The starting design is a 64-residue minibinder that rests its second and third helices, and the loop between them, against a VRR-NUC domain-containing protein from Pseudomonadaceae. All structures and binding outcomes here are computed, and none has been tested by experiment.

Target sequence: MASKAPLETQEQSNLIKWFRLQYRPIADCLFCIPNGSVLAGGVVARAKQMTRLKKEGLVVGVSDLFLMQPSCKYHGLFIEMKRKTGATVSEDQLKFIERAEKQGYKAVVCKGFEEAKDVIQDYLDVKG

Starting binder sequence: MKAFSLAEIAELAKDKDGVIEEGDVFIARLYKLYRENNKKLTVDELQEAREEARKLFKEYLEKQ

In silico complex, binder last:
Amino acid sequence: MASKAPLETQEQSNLIKWFRLQYRPIADCLFCIPNGSVLAGGVVARAKQMTRLKKEGLVVGVSDLFLMQPSCKYHGLFIEMKRKTGATVSEDQLKFIERAEKQGYKAVVCKGFEEAKDVIQDYLDVKG
Amino acid sequence: MKAFSLAEIAELAKDKDGVIEEGDVFIARLYKLYRENNKKLTVDELQEAREEARKLFKEYLEKQ
């Protein structure tokens, strides 16, 4: 299980701050999913935390963020935040994206703040 | 890289009783890439697959 890099956490925080200022009426519709991407401790400690999270309902591969606002033909938008270089998509993330898309949600992977901002703006475009 | 063709979309539609959406094309493309790349998929490849699926699905609809 992979931990989220500190820079990725900062990019996610910047996105949340930007969204709350830009889309005030739906500020709380963009929220994080505690998916175990940031866990404290060593390998054993993190594995125990992941086991607990799974028992509590965590779906491995679930995205970092969800925008609970229908737009276009989609019921909502899942966003996976990745670093700008060298990032890959895990099999669990691919399976989650497939499940989300089949259920009528859009599920995207974004390389940092600027990409996620552009995706959200496109997703919320009133033309759609 | 091998193009995902209109014929492949038509075959996908048969499996879905003729009702397909852009997301179905996207997912089919992703798994094709995933298999072709020995179960490795970069973020760039996923993003490209989504754009390709959008364009191809639009073309498919225009020919229906």

The binder's second helix lays F26, I27, L30, Y31 and Y34 along a target helix bearing E91, L94, I97, E98 and E101. In the loop, binder L41 forms a backbone hydrogen bond with target V89. From the third helix, V43 nestles among target K82, A87, T88, V109 and K111, while D44, Q47 and R50 make polar contacts. Each variant changes the running best, initially this design, and is compared with it.

Which is predicted to bind more tightly, the E22R+I27W+L41D+L46K variant or the running best? The running best, by a wide margin. The variant cannot be placed reliably on the target. Binder I27 had lain against target I97, E98 and E101, L41 against L94, and L46 against V89 and V109. Bulk or charge at these greasy contacts plausibly disrupts them, though no single mutation can be blamed.

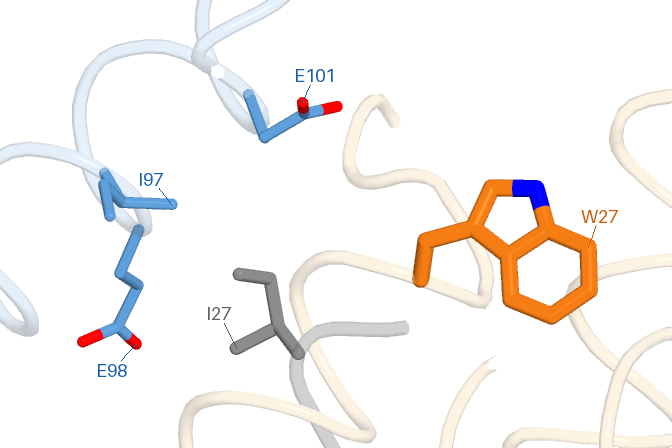
I27W is overlaid on the earlier design's pose beside target I97, E98 and E101, with the old side chain gray, the new one orange and target residues blue. Here and below, any dashes link polar atoms that lie close in one sampled model; some don't hold up in repeat predictions, and the text doesn't count them.

Is G23S deleterious to predicted binding? No, it is advantageous, and this variant becomes the running best. Glycine in the binder's second helix only grazed target E101, whereas serine rests against it. A small side chain may fill the gap, and replacing flexible glycine may also steady the helix.

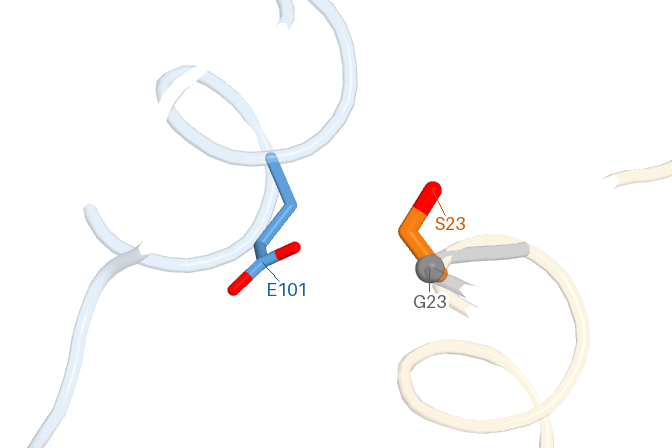
G23S is shown with target E101.

Does F26H+L30Y+V43L+R50H weaken predicted binding? Yes, greatly, and no dependable pose emerges. Binder F26 had touched target E101, L30 had touched L94, V43 had filled its niche, and R50 had formed a salt bridge with E101. Histidine is shorter than arginine and mostly uncharged, and leucine may crowd the valine's site, but these effects cannot be separated.

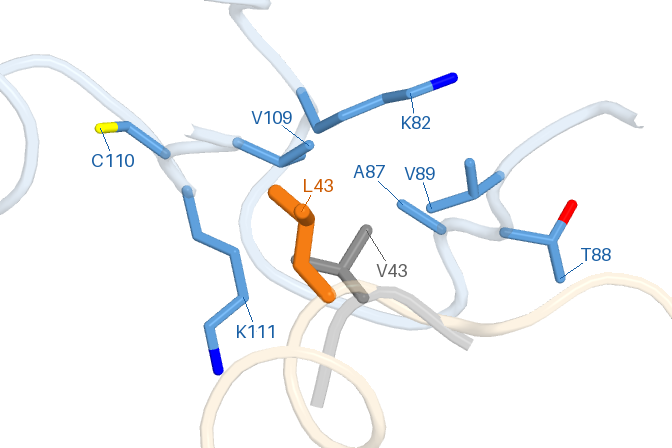
V43L is overlaid on the earlier design's pose among target K82, A87, T88, V89, V109, C110 and K111.

What is the net predicted effect of E22R+Y34W+L41V+R50E? A large loss in binding. Binder R22 gains a salt bridge to target E101 and a hydrogen bond to Y74, while W34 and V41 keep their predecessors' contacts. Binder E50, however, loses arginine's bonds to target E101 and the A107 backbone. Putting an acid near E101 is a likely cause, although packing by binder I27 and Y31 also thins.

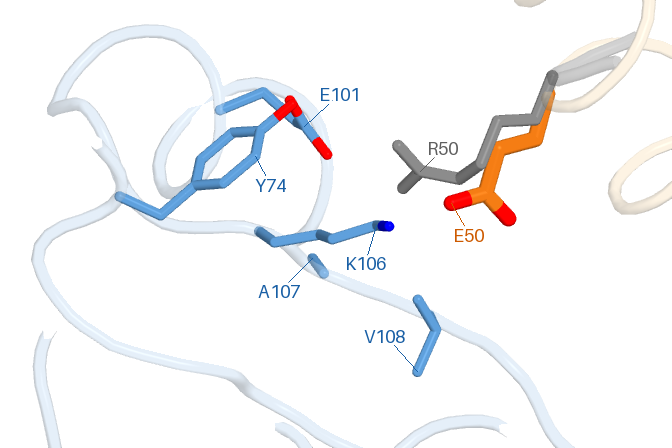
R50E is shown with target Y74, E101, K106, A107 and V108.

Would K58R be worth keeping for predicted binding? Not especially; binding barely changes. This position in the binder's third helix makes no lasting target contact with either positive side chain, and lysine stays.

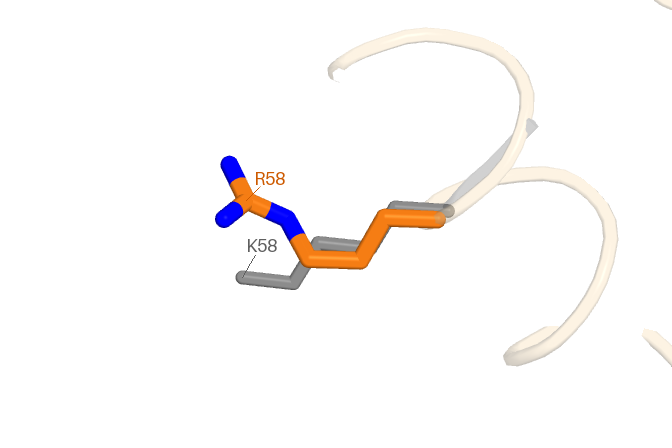
K58R is shown, with no target residue near enough to draw.

Could A7E+L12F+S23G+R29L give the binder a tighter predicted hold? No, a looser one. Binder positions 7, 12 and 29 stay clear of the target, while glycine at 23 gives up serine's packing against target E101. This reversal of the earlier gain is the simplest explanation, though the other mutations could affect the binder's fold.

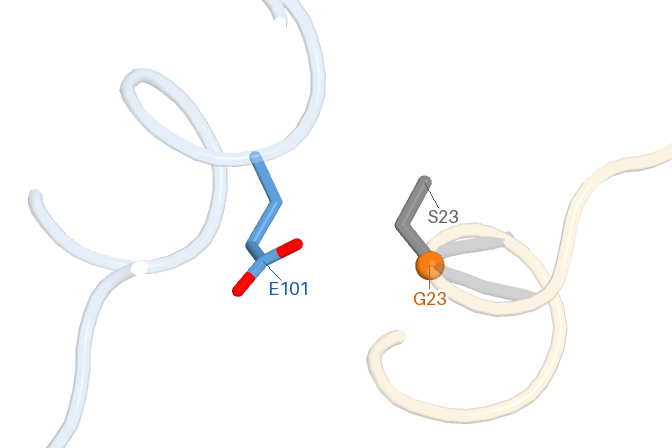
S23G is shown with target E101.

Between the R50N variant and the running best, which is expected to bind more tightly? The running best, by far. This mutation alone leaves the binder without a credible pose. Arginine had paired with target E101, lain along K106 despite their like charges, and hydrogen-bonded to the A107 backbone. Asparagine probably lacks both the reach and the charge for this job, a reading that also fits the histidine and glutamate variants.

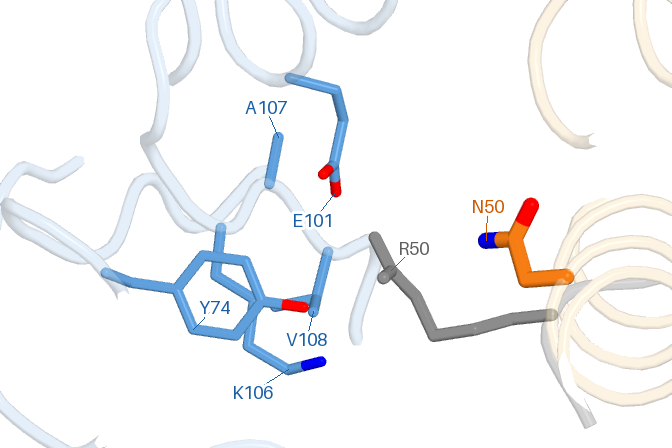
R50N is shown with target Y74, E101, K106, A107 and V108.

Is Y31Q+Y34R+K39G+L46V deleterious to predicted binding? No, it improves binding, and all four mutations enter the running best. Where binder Y34 simply packed on target E91 and L94, R34 forms salt bridges with E91 and E98 and lies against L94 and the like-charged K95. Binder G39 adds a backbone hydrogen bond to target E91, and S23 now hydrogen-bonds to E101. In exchange, binder Q31 loses tyrosine's hold on target L94 and E98, and V46 keeps V89 but loses V109. Arginine between two acids is an appealing explanation, but the gain belongs to the set.

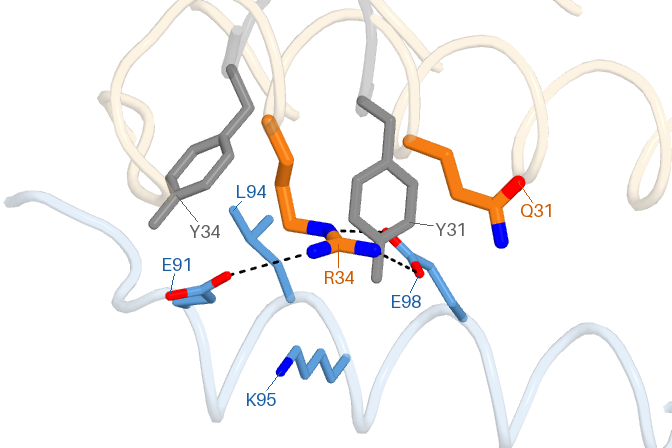
Y34R and Y31Q are shown with target E91, L94, K95 and E98.

Does E21K weaken predicted binding? No, binding looks unaffected. The mutation reverses a charge in a binder loop, but neither residue engages the target steadily, and it is not retained.

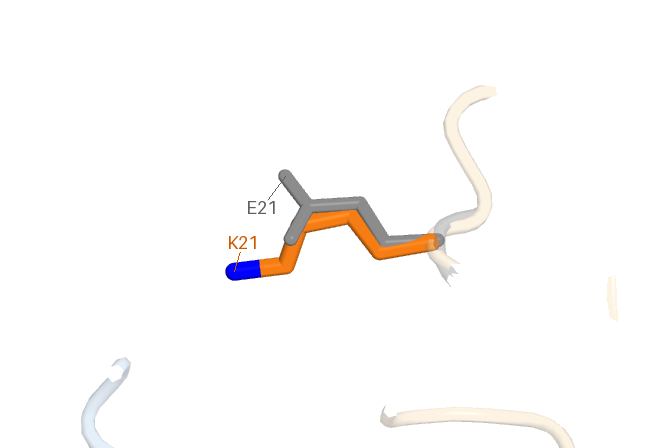
E21K is shown, with no target residue close enough to include.

What is the net effect on modelled binding of K40S? Essentially none, so the running best stands. Serine in the binder's loop rests on target S90 as lysine did. The backbone hydrogen bond from binder G39 to target E91 disappears, suggesting that it is dispensable.

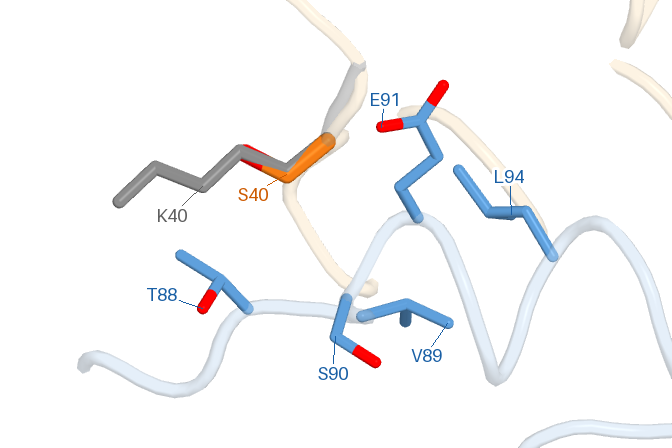
K40S is shown with target T88, V89, S90, E91 and L94.

If L61E were adopted, would it help predicted binding? Not appreciably, and leucine stays. Position 61 lies near the end of the binder's third helix, where neither the greasy nor the acidic side chain keeps contact with the target.

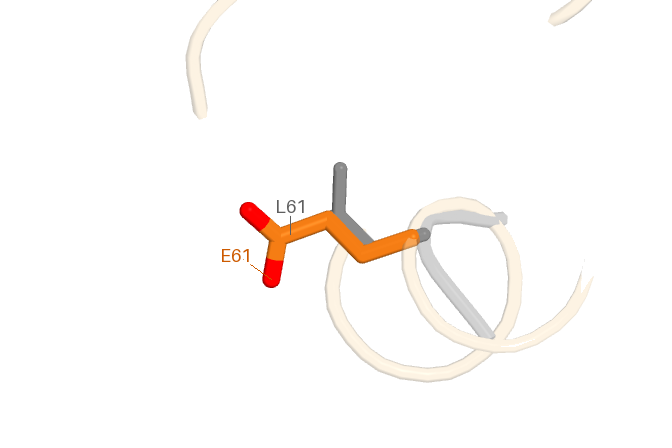
L61E is shown, with no target residue within drawing range.

Could Q31K+K40D+T42S+K58R tighten the predicted hold? No, the hold stays similar, and the set is dropped. Binder K31 packs on target E98, which glutamine only brushed. Binder D40 still touches target S90 and hydrogen-bonds to the E91 backbone, while G39 loses its bond there, perhaps an even trade. Binder position 42 remains marginal and 58 out of contact.

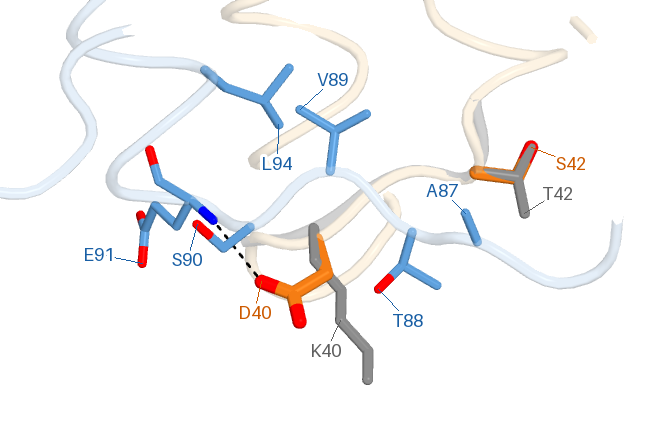
K40D and T42S are shown with target A87, T88, V89, S90, E91 and L94.

Which binds more tightly in the prediction, the I27P+R34Y+L41I+T42A variant or the running best? The running best, by a long way; the variant finds no convincing pose. Binder I27 had packed on target E98, E101 and K102, and proline there may distort the second helix. Tyrosine at 34 cannot make arginine's salt bridges, and isoleucine reshapes the side chain that met target L94. Binder T42 had little contact to lose. The share of each mutation is unknown.

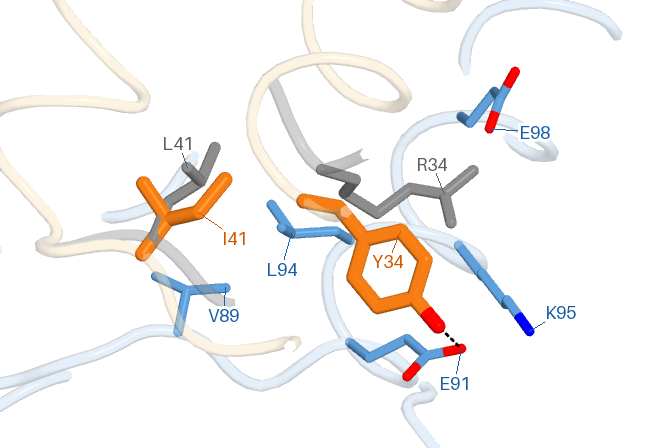
R34Y and L41I are shown with target V89, E91, L94, K95 and E98.

Is F4I deleterious to predicted binding? No, it is neutral, and it is not carried forward. Both hydrophobic residues sit near the binder's N-terminus without steadily touching the target.

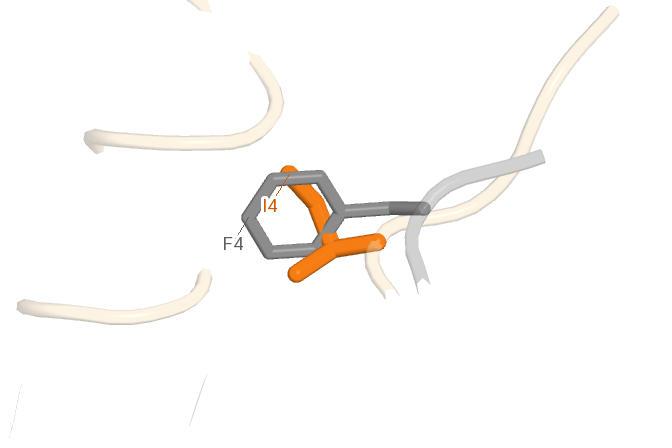
F4I is shown, with no target residue near enough to appear.

Does E21K+K40S+T42S+Q47H weaken computed binding? No, binding looks much the same, and the running best remains. Binder H47 keeps glutamine's hydrogen bond to the target V109 backbone but loses the one to E115. Contacts at binder positions 21, 40 and 42 are unchanged, and G39 again lets go of target E91. Neither lost bond seems essential here.

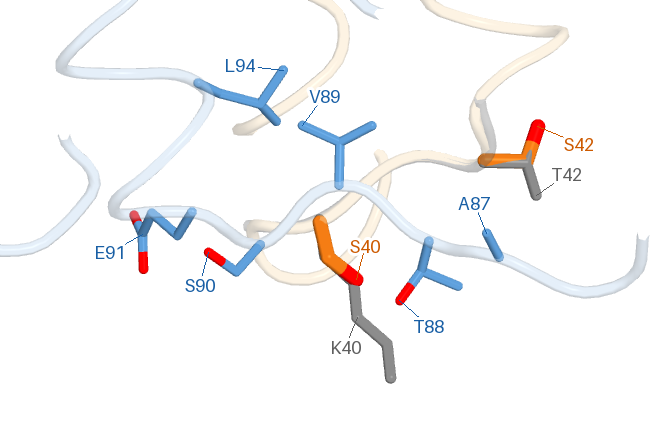
K40S and T42S are shown with target A87, T88, V89, S90, E91 and L94.

What is the net predicted effect of S23A+R35K+E45Q+K63E? No real change, so the set is left behind. Binder A23 loses serine's hydrogen bond and only skims target E101, while the other three positions stay off the interface. Serine's earlier advantage may therefore owe more to replacing glycine in a helix than to its hydroxyl group.

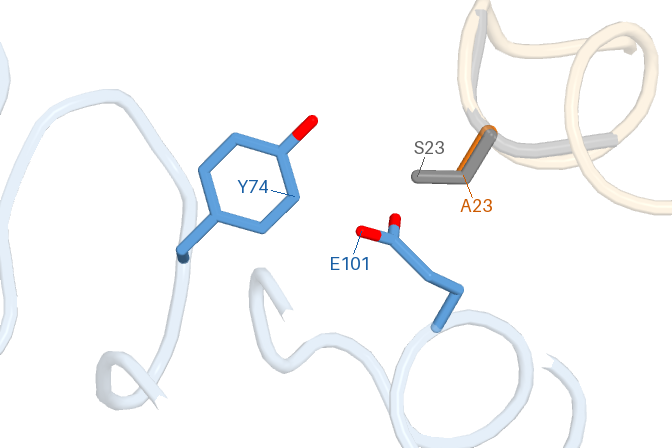
S23A is shown with target Y74 and E101.

Would G39Y+K40H+D44G+V46S be worth adopting for predicted binding? No, binding declines sharply, and the pose becomes too uncertain to read. Binder G39 and K40 had met target E91 and S90, D44 had formed a salt bridge with K111, and V46 had packed on V89. Glycine removes that charge, serine makes a greasy contact polar, and tyrosine may strain the loop. Any of these could contribute.

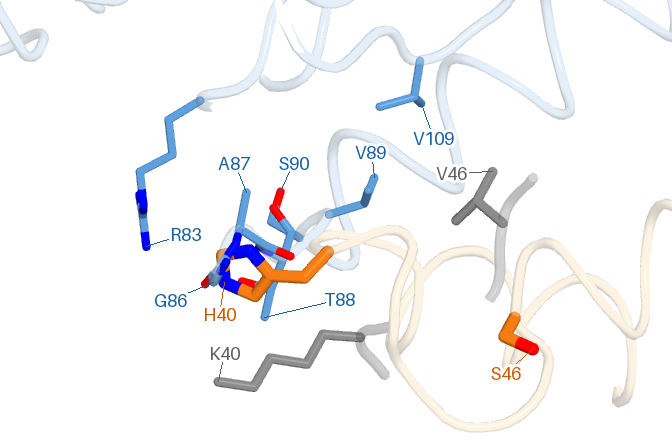
K40H and V46S are overlaid on the earlier design's pose beside target R83, G86, A87, T88, V89, S90 and V109.

Could F26W+I27L+L30F+V43G produce a tighter predicted hold? No, a much looser one, with no trustworthy pose. Binder F26, I27 and L30 had together covered target I97, E98, E101 and K102, where larger rings may not fit. Glycine at 43 also removes the side chain that met target K82, A87, V109 and K111. Crowding at one site and a cavity at the other are both plausible.

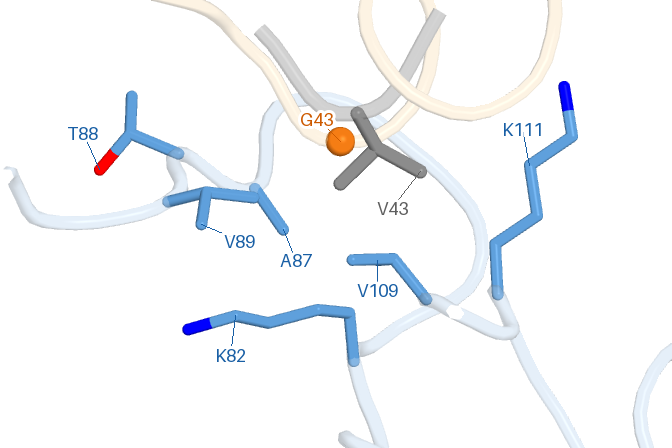
V43G is shown with target K82, A87, T88, V89, V109 and K111.

Compare the K40F+L41T+V43Y+Q47H variant with the running best: which is predicted to bind more tightly? The running best, by a large margin. Binder F40 leaves target S90, while T41 preserves leucine's contacts. Binder Y43 loses target K82 but reaches C110 and E115, hydrogen-bonding to the latter. Meanwhile binder H47 loses glutamine's bonds to target V109 and E115, D44 loses its salt bridge to K111, and G39 its bond to E91. Since Q47H was tolerated in an earlier combination, the bulky tyrosine may be displacing its neighbors, though it is not tested alone.

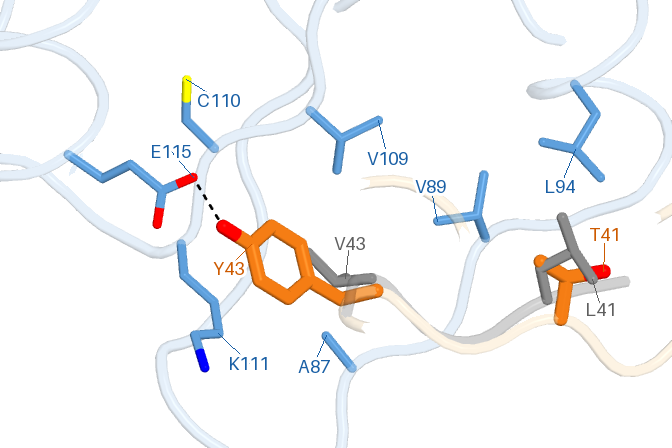
V43Y and L41T are shown with target A87, V89, L94, V109, C110, K111 and E115.

The best design overall carries G23S+Y31Q+Y34R+K39G+L46V. It is predicted to bind far better than the starting design, and its interface is modelled with confidence.

Final binder sequence: MKAFSLAEIAELAKDKDGVIEESDVFIARLQKLRRENNGKLTVDEVQEAREEARKLFKEYLEKQ

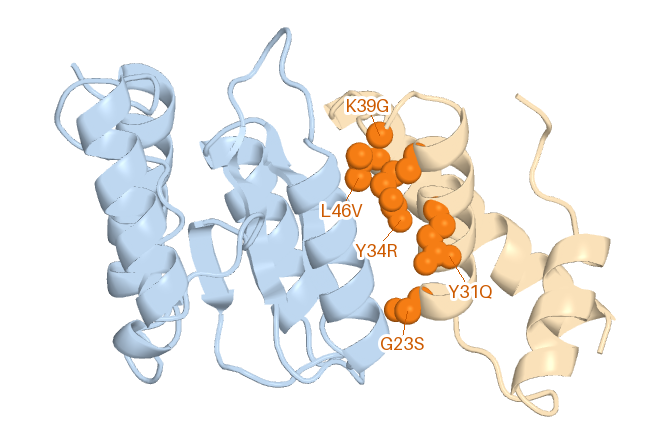
The final complex shows the target in pale blue and the binder in pale orange, with side chains that differ from the start as orange spheres.

Against this target, the predictions favor long, positive side chains facing its acidic helix. The clearest case is binder R50, which links target E101 to the A107 backbone. Binder R34, spanning target E91 and E98, also looks favorable, though its gain comes in a group. Binder position 23, beside target E101, does best with a small residue other than glycine, such as serine or alanine.

The predictions also favor keeping the fitted hydrophobic side chains: binder F26, I27 and L30 along the target helix, L41 at target L94, V46 at V89, and compact V43 between K82, A87, V109 and K111. Around them, the best design retains backbone hydrogen bonds to target A87 and V89, an acid at binder 44 for target K111, and a hydrogen-bonding side chain at binder 47 for the target V109 backbone. Binder positions 31, 40 and 42 accept some polar substitutions, and the single mutations away from the interface make little difference.

The changes to avoid are shortening R50 or reversing its charge and, on the evidence of combined mutations only, resizing V43, placing proline or bulkier rings at positions 26, 27 and 30, or making positions 41 and 46 polar or charged.